Researcher: Two sequences to start from. The target is a bulb-type lectin domain-containing protein from an Oscillospiraceae bacterium: MKQIFSGEVFEVLPTSNGIIFSYCKEVAEENIIVAYKMISFENGRFTDVAKNIYMITKFGNNYKAIANNCKNYITVKSLVLPNGKVFLLETDGSAILLDNDGTPVWTGSLTYRSSNPADIVLYNNALWAAYPECNVLLRYNLATMREELRIGGNKSPFDKPRDLFIDGDTVMVSNQGSKKLVEVNLNSYSVFEYEEFEEPLYQYIKVGDNRFAVLESGLYLI
The binder is a 64-residue minibinder, and this starting design is the first baseline: MSANMSLSEYLRELAKTEEGRDNAELALKYYRLREDNPSAFNSLPGHHQRLGNRLIEHAERARR

Predicted starting complex, target first:
């Protein structure tokens, strides 16, 4: 495991030729900004990038239209569904389905037992959500938005699951509490503790053959 | 001067400046969420919790 960036990294996103990430940049004593860097796999070079490039990478070219629909909240996740519509998760657990022109066609909430999901992913025609305060994953039917299945709960294999990464038929679950990367097969529901870290785990991604982890101290190639 | 303001008042004033606007607006959104609905804040993606707490902490220090 090799630290490739030292500091407070907030989120890593895949690009066509590498990764882009957000981090805490100190610009004066006790003053910070959110800054962005890109790493190219071709040459390993770090490049400063503008906020709009990060936002386009995260939410697509229409990210400003997405923001206009959720003025008082921050969009935490955006998914393109199989029918081409866009599903948004907001910081308060509210969910919005947008049609092709950005018009809301459904609104609702993914709150479960007074808890909100920290992340959502799409697997086949189902929506999977991670609930850090309940230590569960839920599967939702995309047509009805009803819960179909729960993994975890009492004696859960999860401990504050914060981030989900789909890898084929599995989801890699980043557990902030236990510092473990947990693998769940989304067809058999078998669970395996894939890897344990010495620091809180906030995110895992795989881009091509490269695996990355966001830990408390920085960004790691694993 | 800034020590006599509530954190929300401080952040609203900071958001009026061009230099402070983006961070102040984010900090205010996270602070309102954490105060009004702490369960929702505690359920956030890890990167949002860390960013929110960091921005709020910075603003508290700067206000004093």
């Amino acid at each position: 495991m090799k630290q490739i960036f030292s500091g407070e990294v907030f989120e890593v996103l895949p690009t066509s030729n590498g990764i882009i990430f957000s981090y805490c940049k100190e610009v004066a004593e006790e003053n910070i900004i959110v800054a962005y860097k890109m790493i190219s796999f071709e040459n390993g070079r770090f490049t400063d990038v503008a906020k709009n490039i990060y936002m386009i990478t995260k939410f697509g070219n229409n990210y400003k239209a997405i923001a206009n629909n959720c003025k008082n909240y921050i969009t935490v996740k955006s998914l393109v569904l199989p029918n081409g519509k866009v599903f948004l998760l907001e910081t308060d657990g509210s969910a919005i389905l947008l049609d092709n022109d950005g018009t809301p066609v459904w609104t609702g909430s993914l709150t479960y037992r007074s808890s909100n999901p920290a992340d959502i992913v799409l697997y086949n025609n189902a929506l999977w959500a991670a609930y850090p305060e309940c230590n569960v994953l839920l599967r939702y039917n995309l047509a009805t938005m009803r819960e179909e299945l729960r993994i975890g709960g009492n004696k859960s294999p999860f401990d504050k699951p914060r981030d989900l990464f789909i890898d084929g038929d599995t989801v890699m679950v980043s557990n902030q509490g236990s510092k473990k990367l947990v693998e769940v097969n989304l067809n058999s529901y078998s669970v395996f503790e894939y890897e344990e870290f010495e620091e809180p785990l906030y995110q895992y991604i795989k881009v091509g053959d490269n695996r990355f982890a966001v830990l408390e101290s920085g960004l790691y190639l694993i | 001067m800034s020590a006599n303001m509530s954190l929300s008042e401080y952040l609203r004033e900071l958001a009026k400046t061009e230099e402070g606007r983006d961070n102040a607006e984010l900090a205010l959104k996270y602070y309102r969420l954490r105060e009004d609905n702490p369960s929702a804040f505690n359920s956030l993606p890890g990167h949002h919790q860390r960013l929110g707490n960091r921005l709020i902490e910075h603003a508290e220090r700067a206000r004093r």

Researcher: Where does the binder sit?

Modeller: Its helices 2, 3 and 4 and the loop between the last two face the target. On helix 4, Leu51 lies against the target's Phe10 and Val34, Leu55 meets Ile32, and Arg54 forms a salt bridge with Glu8. On helix 2, Asn23 hydrogen-bonds to the backbone of the target's Ile32, while Leu26, Lys29 and Tyr30 rest on Ile74. All of this, structures and binding outcomes alike, is computed rather than measured, so experiments could disagree.

Researcher: First, R50Y/L51I on helix 4. Arg50 touches the target's Tyr202, and Leu51 covers Phe10 and Val34. What is this pair likely to do to binding?

Modeller: Likely nothing; the prediction is about level, and the baseline stays. Tyr50 now touches Glu8, and Ile51 reaches Phe10, Cys24 and Ile32. Ile51 is as greasy as the leucine it replaces, which may be why little changes.

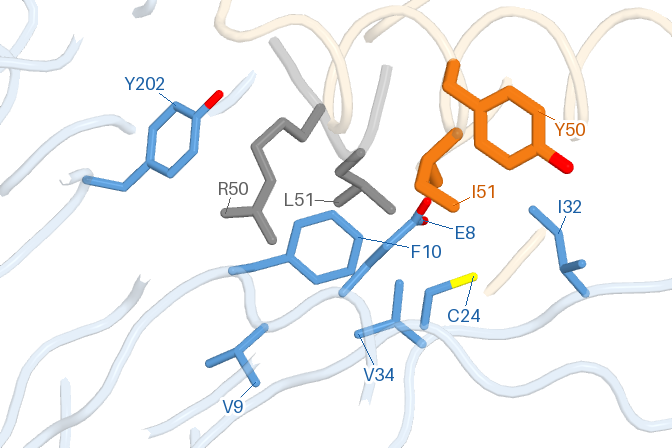
R50Y and L51I beside the target's Glu8, Phe10, Ile32 and Tyr202, with the old side chains in gray, the new ones in orange and the target's residues in blue. The close-ups each come from a single predicted structure, whose polar contacts are dashed; some don't hold up in repeat predictions, and the text doesn't count them.

Researcher: Next, N23Y/A40R. Asn23 holds the backbone of Ile32 from helix 2, and Ala40 on helix 3 sits against the target's Asp92. Which direction does the predicted affinity move?

Modeller: Downward, by a large margin, so the baseline stays. The model no longer settles on a way for this design to bind, so there are no new contacts to read. Arginine's charge should suit Asp92, so charge alone doesn't explain the loss; the bulk of the two new side chains might.

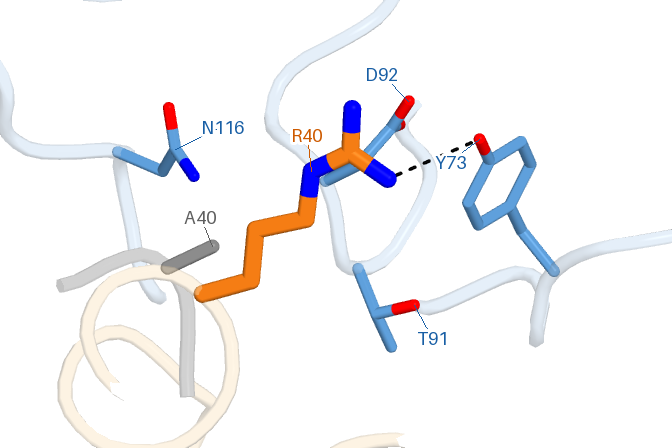
A40R on helix 3, near the target's Asp92, Thr91 and Asn116.

Researcher: Now N42I/L44R/R50F. Asn42 makes slight contact with the target's Glu133 and Arg162. Leu44, in the loop, touches Thr91, and its backbone hydrogen-bonds to Arg162. Arg50 touches Tyr202. Does predicted binding rise?

Modeller: No, it falls far, and the baseline stays. Again no dependable placement emerges. One plausible factor is Arg44, which brings a positive charge close to the target's own Arg162, but the three replacements can't be separated.

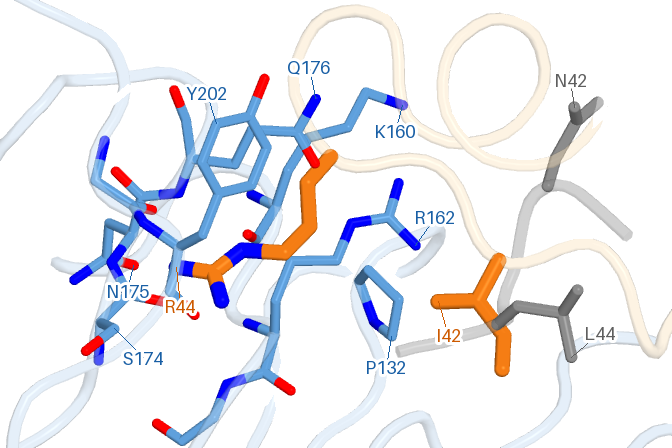
N42I and L44R laid onto the baseline's pose, near the target's Arg162 and Tyr202.

Researcher: Then S39A/R50T/L51I. Ser39 has no steady contact with the target, Arg50 touches Tyr202, and Leu51 covers Phe10 and Val34. Could this boost the binder's avidity?

Modeller: Probably not; predicted binding stays about level, and the baseline is unchanged. Ala39 and Thr50 touch nothing steadily, while Ile51 meets Phe10, Cys24 and Ile32. Elsewhere, Leu33 gains Asp92 and Arg61 forms a salt bridge with Glu30. Those gains may offset what Arg50 gives up.

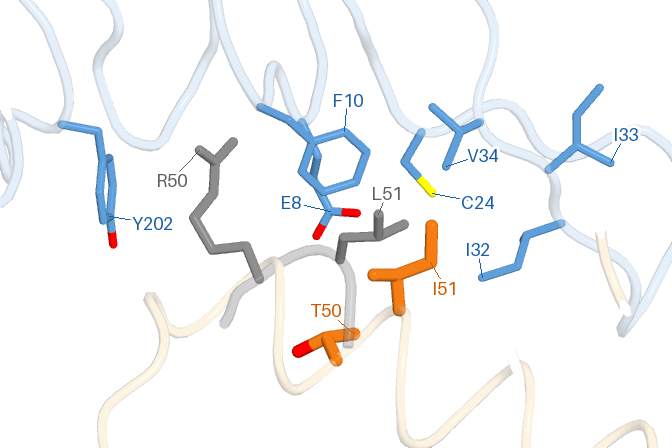
R50T and L51I, near the target's Phe10, Cys24, Ile32 and Tyr202.

Researcher: D22E/K29Y/G46P next. Asp22 makes slight contact with the target's Lys51, Lys29 rests on Ile74, and Gly46, at the start of helix 4, only grazes Arg162 and Tyr202. True or false: this makes a weaker binder?

Modeller: False; it is predicted to be a far stronger one, and all three replacements enter the new baseline. Glu22 touches Lys51 and Tyr73 and hydrogen-bonds to Tyr36 and Tyr73. Tyr29 lies over Lys71 and Asn72 and hydrogen-bonds to Thr91. Pro46 rests on Tyr202, and Arg61 now bonds with Glu30. Larger side chains at all three positions probably cover more of the target, but no single one can claim the credit.

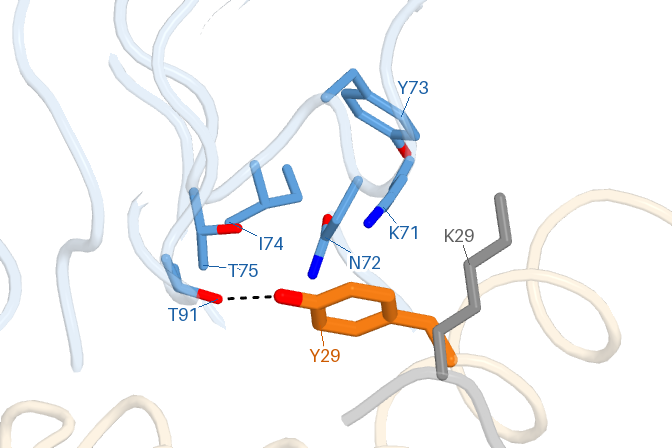
K29Y on helix 2, near the target's Lys71, Asn72 and Thr91.

Researcher: From that baseline, Y29F/L51F. Tyr29 has the contacts just described, and Leu51 still covers Phe10 and Val34. What is the likely effect on binding?

Modeller: Likely an enhancement, a plain one, and both replacements carry forward. Phe29 stays on Lys71 and Asn72 without the hydrogen bond to Thr91. Phe51 touches Phe10, Cys24, Ile32, Ile33 and Val34. Glu22 gains a salt bridge with Lys51, while Arg61 loses its hydrogen bond to Glu30's backbone. The broader aromatic ring at 51 may fill the greasy patch better, though the pair is untested apart.

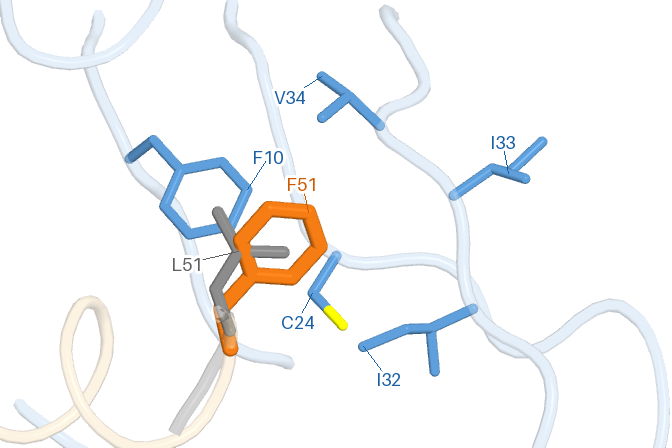
L51F on helix 4, near the target's Phe10, Cys24, Ile32, Ile33 and Val34.

Researcher: Consider L33I/L44V/L55F. Leu33 brushes Thr91, Leu44 sits on Thr91, and Leu55 sits on Ile32. Which way does predicted affinity go?

Modeller: Sharply downward, so the baseline stays. The model finds no reliable pose. All three new side chains are still greasy, so polarity isn't the issue; a change of shape may be, but the contacts don't show which replacement matters.

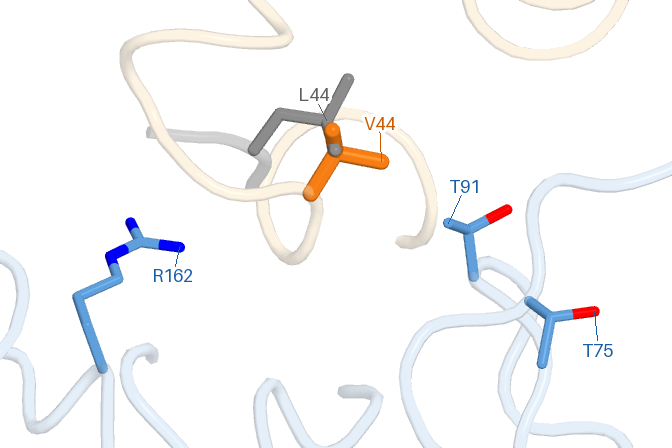
L44V in the loop, near the target's Thr75, Thr91 and Arg162.

Researcher: E22Q/R50L/F51W now. Glu22 pairs with Lys51 and hydrogen-bonds to Tyr73. Arg50 now forms salt bridges with Glu8 and Glu216, and Phe51 fills the patch from Phe10 to Val34. Does predicted binding increase?

Modeller: No, it drops a long way, and the baseline holds. No trustworthy interface remains to describe. Gln22 and Leu50 both lack the charge behind those salt bridges, which probably hurts; the part played by Trp51 is unclear.

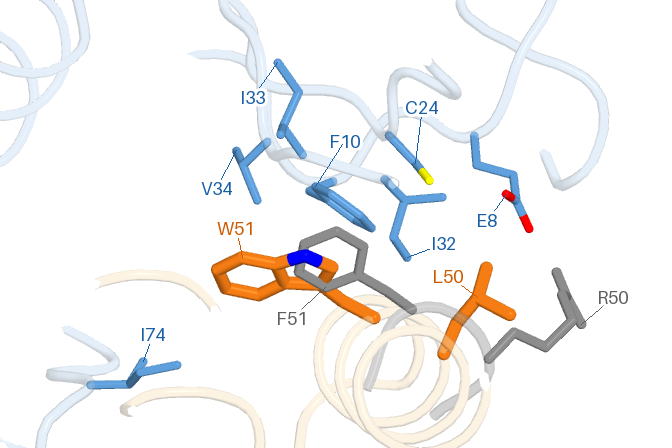
R50L and F51W on helix 4, near the target's Glu8, Phe10, Ile32 and Val34.

Researcher: What about E22Q with L55E? Glu22 has the same partners, Lys51 and Tyr73, and Leu55 rests on Ile32. Could this improve avidity?

Modeller: It likely reduces it, and heavily; the baseline stays. Gln22 shifts to Ile33 and the backbone of Val34, and Glu55 still touches Ile32. Asn23 gains a hydrogen bond to Asn31, while Tyr30 loses its bond to Asn72. The lost charge pairing with Lys51 is one likely cost, but L55E could share the blame.

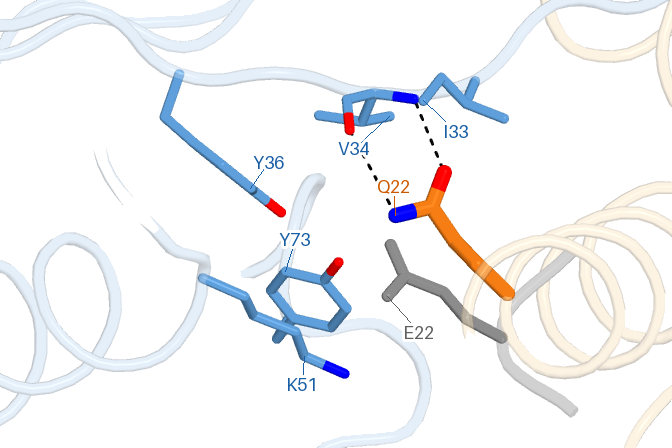
E22Q on helix 2, near the target's Ile33, Val34, Lys51 and Tyr73.

Researcher: A single replacement, S43E, on helix 3. Ser43's backbone hydrogen-bonds to Arg162. True or false: S43E weakens the binder?

Modeller: False; it is predicted to become plainly stronger, and S43E joins the baseline. Glu43 keeps the backbone bond to Arg162, and its side chain hydrogen-bonds to Asn116, both side chain and backbone, and touches Glu133. His58 loses its bond to Glu30's backbone. The longer, polar side chain probably reaches Asn116 where serine does not.

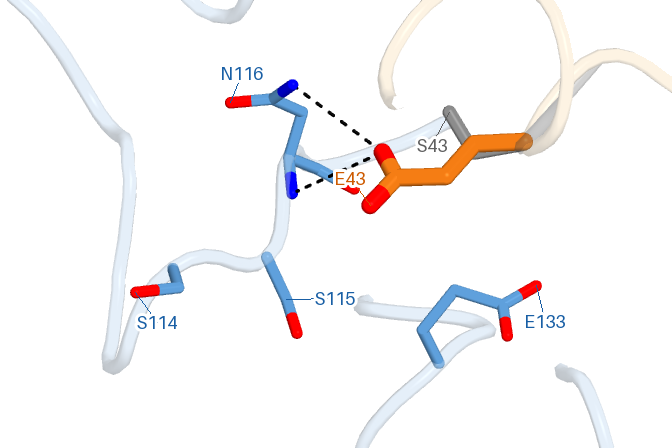
S43E on helix 3, near the target's Ser114, Ser115, Asn116 and Glu133.

Researcher: N23D/F51L/R54Q. Asn23 holds Ile32's backbone, Phe51 covers Phe10, Cys24, Ile32 and Val34, and Arg54 pairs with Glu26 and lies on Ile32. What is the likely effect?

Modeller: Likely a severe loss, and the baseline stays. The predicted pose dissolves. Gln54 has no charge to pair with Glu26, which may contribute, but the three changes arrive together.

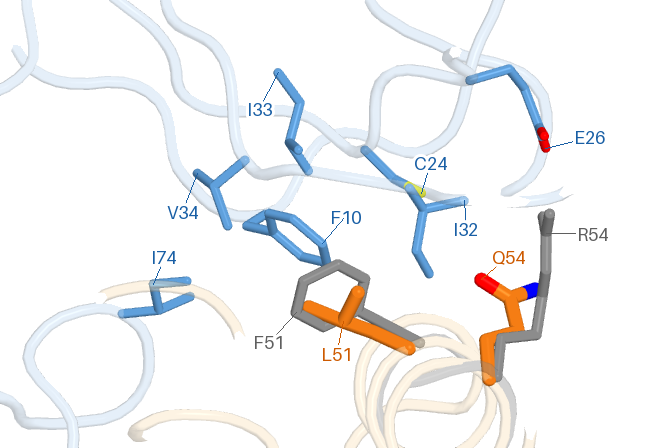
F51L and R54Q laid onto the baseline's pose, near the target's Phe10, Glu26 and Ile32.

Researcher: And N23M/R50W/F51L? Asn23 and Phe51 have the contacts just given, and Arg50 bridges Glu8 and Glu216. Where does the predicted affinity head?

Modeller: Steeply downward, with the baseline unchanged. Once more the model can't place the binder with confidence. Trp50 cannot form salt bridges with the two glutamates, a plausible part of the loss, though not an isolated one.

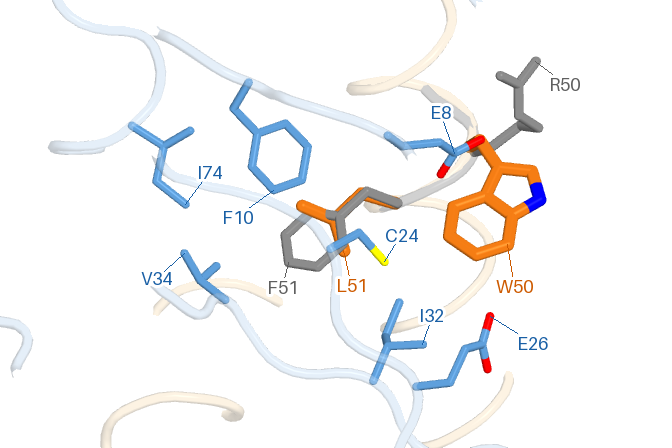
R50W and F51L laid onto the baseline's pose, near the target's Glu8, Phe10 and Ile32.

Researcher: P45I alone, in the loop. Pro45 touches Arg162 and Tyr202. Does predicted binding rise?

Modeller: No, it falls by a wide margin, and the baseline stays. The interface can't be modelled reliably, and the old contacts don't explain so large a drop. Proline is stiffer than isoleucine, so the loop's shape may depend on it.

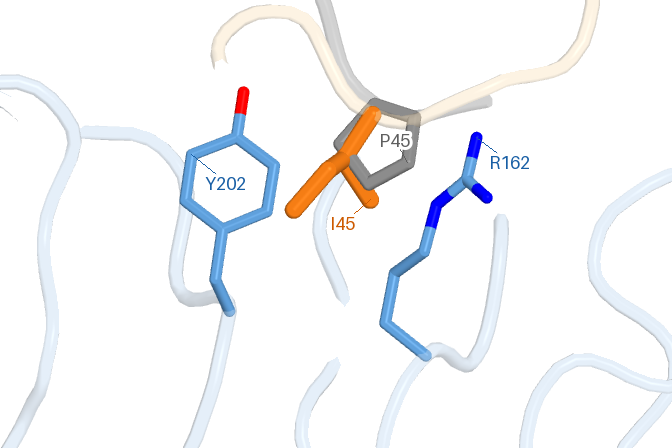
P45I laid onto the baseline's pose, near the target's Arg162 and Tyr202.

Researcher: L44N/F51M. Leu44 rests on Thr91, and Phe51 covers Phe10, Cys24, Ile32 and Val34. Could this pair raise avidity?

Modeller: No, it likely cuts it badly, so the baseline stays. Asn44 has only faint contact with Thr75, Thr91 and Arg162, and Met51 keeps just Phe10 and Ile32. Reduced greasy contact is a reasonable explanation, shared between the two.

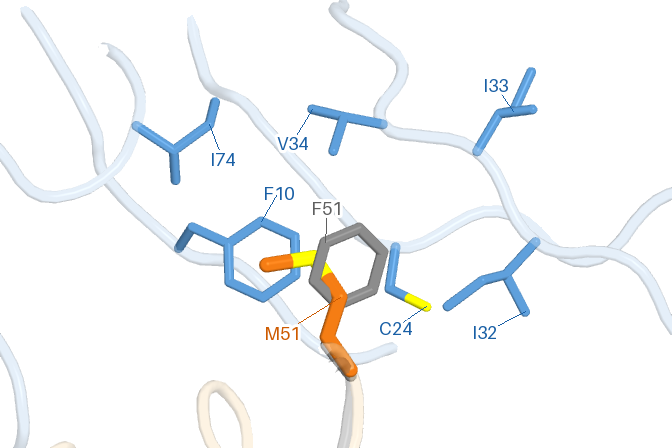
F51M on helix 4, near the target's Phe10, Cys24, Ile32 and Val34.

Researcher: Y30T, on helix 2. Tyr30 hydrogen-bonds to Asn72. True or false: Y30T makes a weaker binder?

Modeller: True; it is predicted to be far weaker, and the baseline stands. Thr30 touches nothing steadily, and Glu22 loses its contact with Tyr73. Threonine is probably too small to replace tyrosine here.

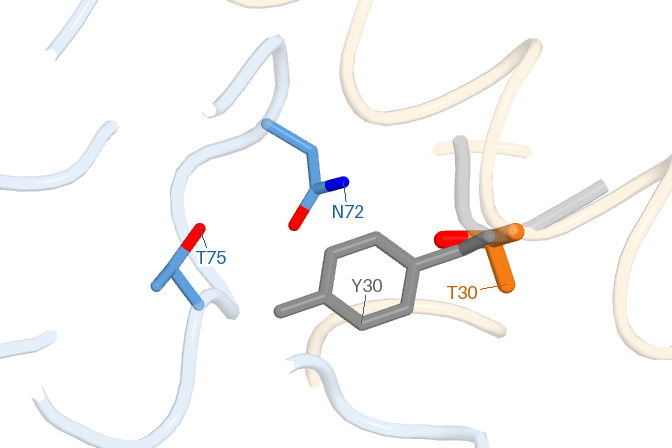
Y30T on helix 2, near the target's Asn72 and Thr75.

Researcher: So which design finishes best?

Modeller: The baseline carrying D22E/K29F/S43E/G46P/L51F, predicted to bind far better than the starting design: MSANMSLSEYLRELAKTEEGRENAELALFYYRLREDNPSAFNELPPHHQRFGNRLIEHAERARR

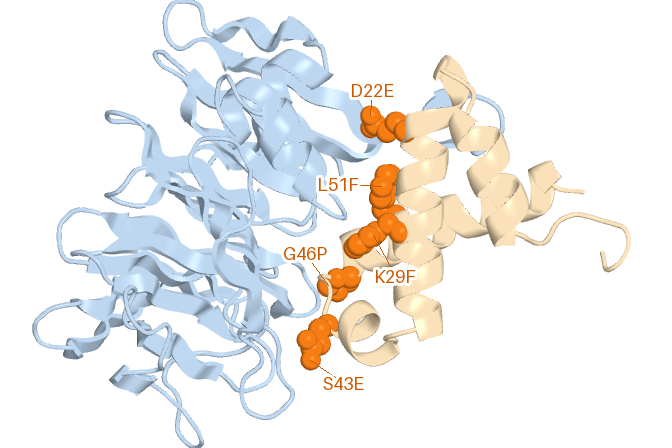
The whole complex, with the target in pale blue, the binder in pale orange and the side chains of D22E, K29F, S43E, G46P and L51F as orange spheres.

Researcher: What does this target want from a binder?

Modeller: The predictions favor a large aromatic at 51 against Phe10, Cys24, Ile32 and Val34, with leucine at 55 beside it. Around that greasy patch, the target's glutamates suit arginines at 50, 54 and 61. Position 50 tolerates Tyr or Thr in the early designs, but every later loss of Arg50 comes in a design that fails.

On helix 2, they favor glutamate at 22 for Lys51, asparagine at 23, an aromatic at 29 over Lys71 and Asn72, and tyrosine at 30. On helix 3 and the loop, they favor glutamate at 43 for Asn116, leucine at 44 and proline at 45.

Researcher: How firm is that, and what should be avoided?

Modeller: Only S43E, P45I and Y30T are tested alone, so those lessons are the clearest. The rest come from combined replacements and keep some doubt. The predictions advise against losing the charge at 22, replacing Asn23, putting polar or charged side chains at 44, or swapping out Pro45 or Tyr30.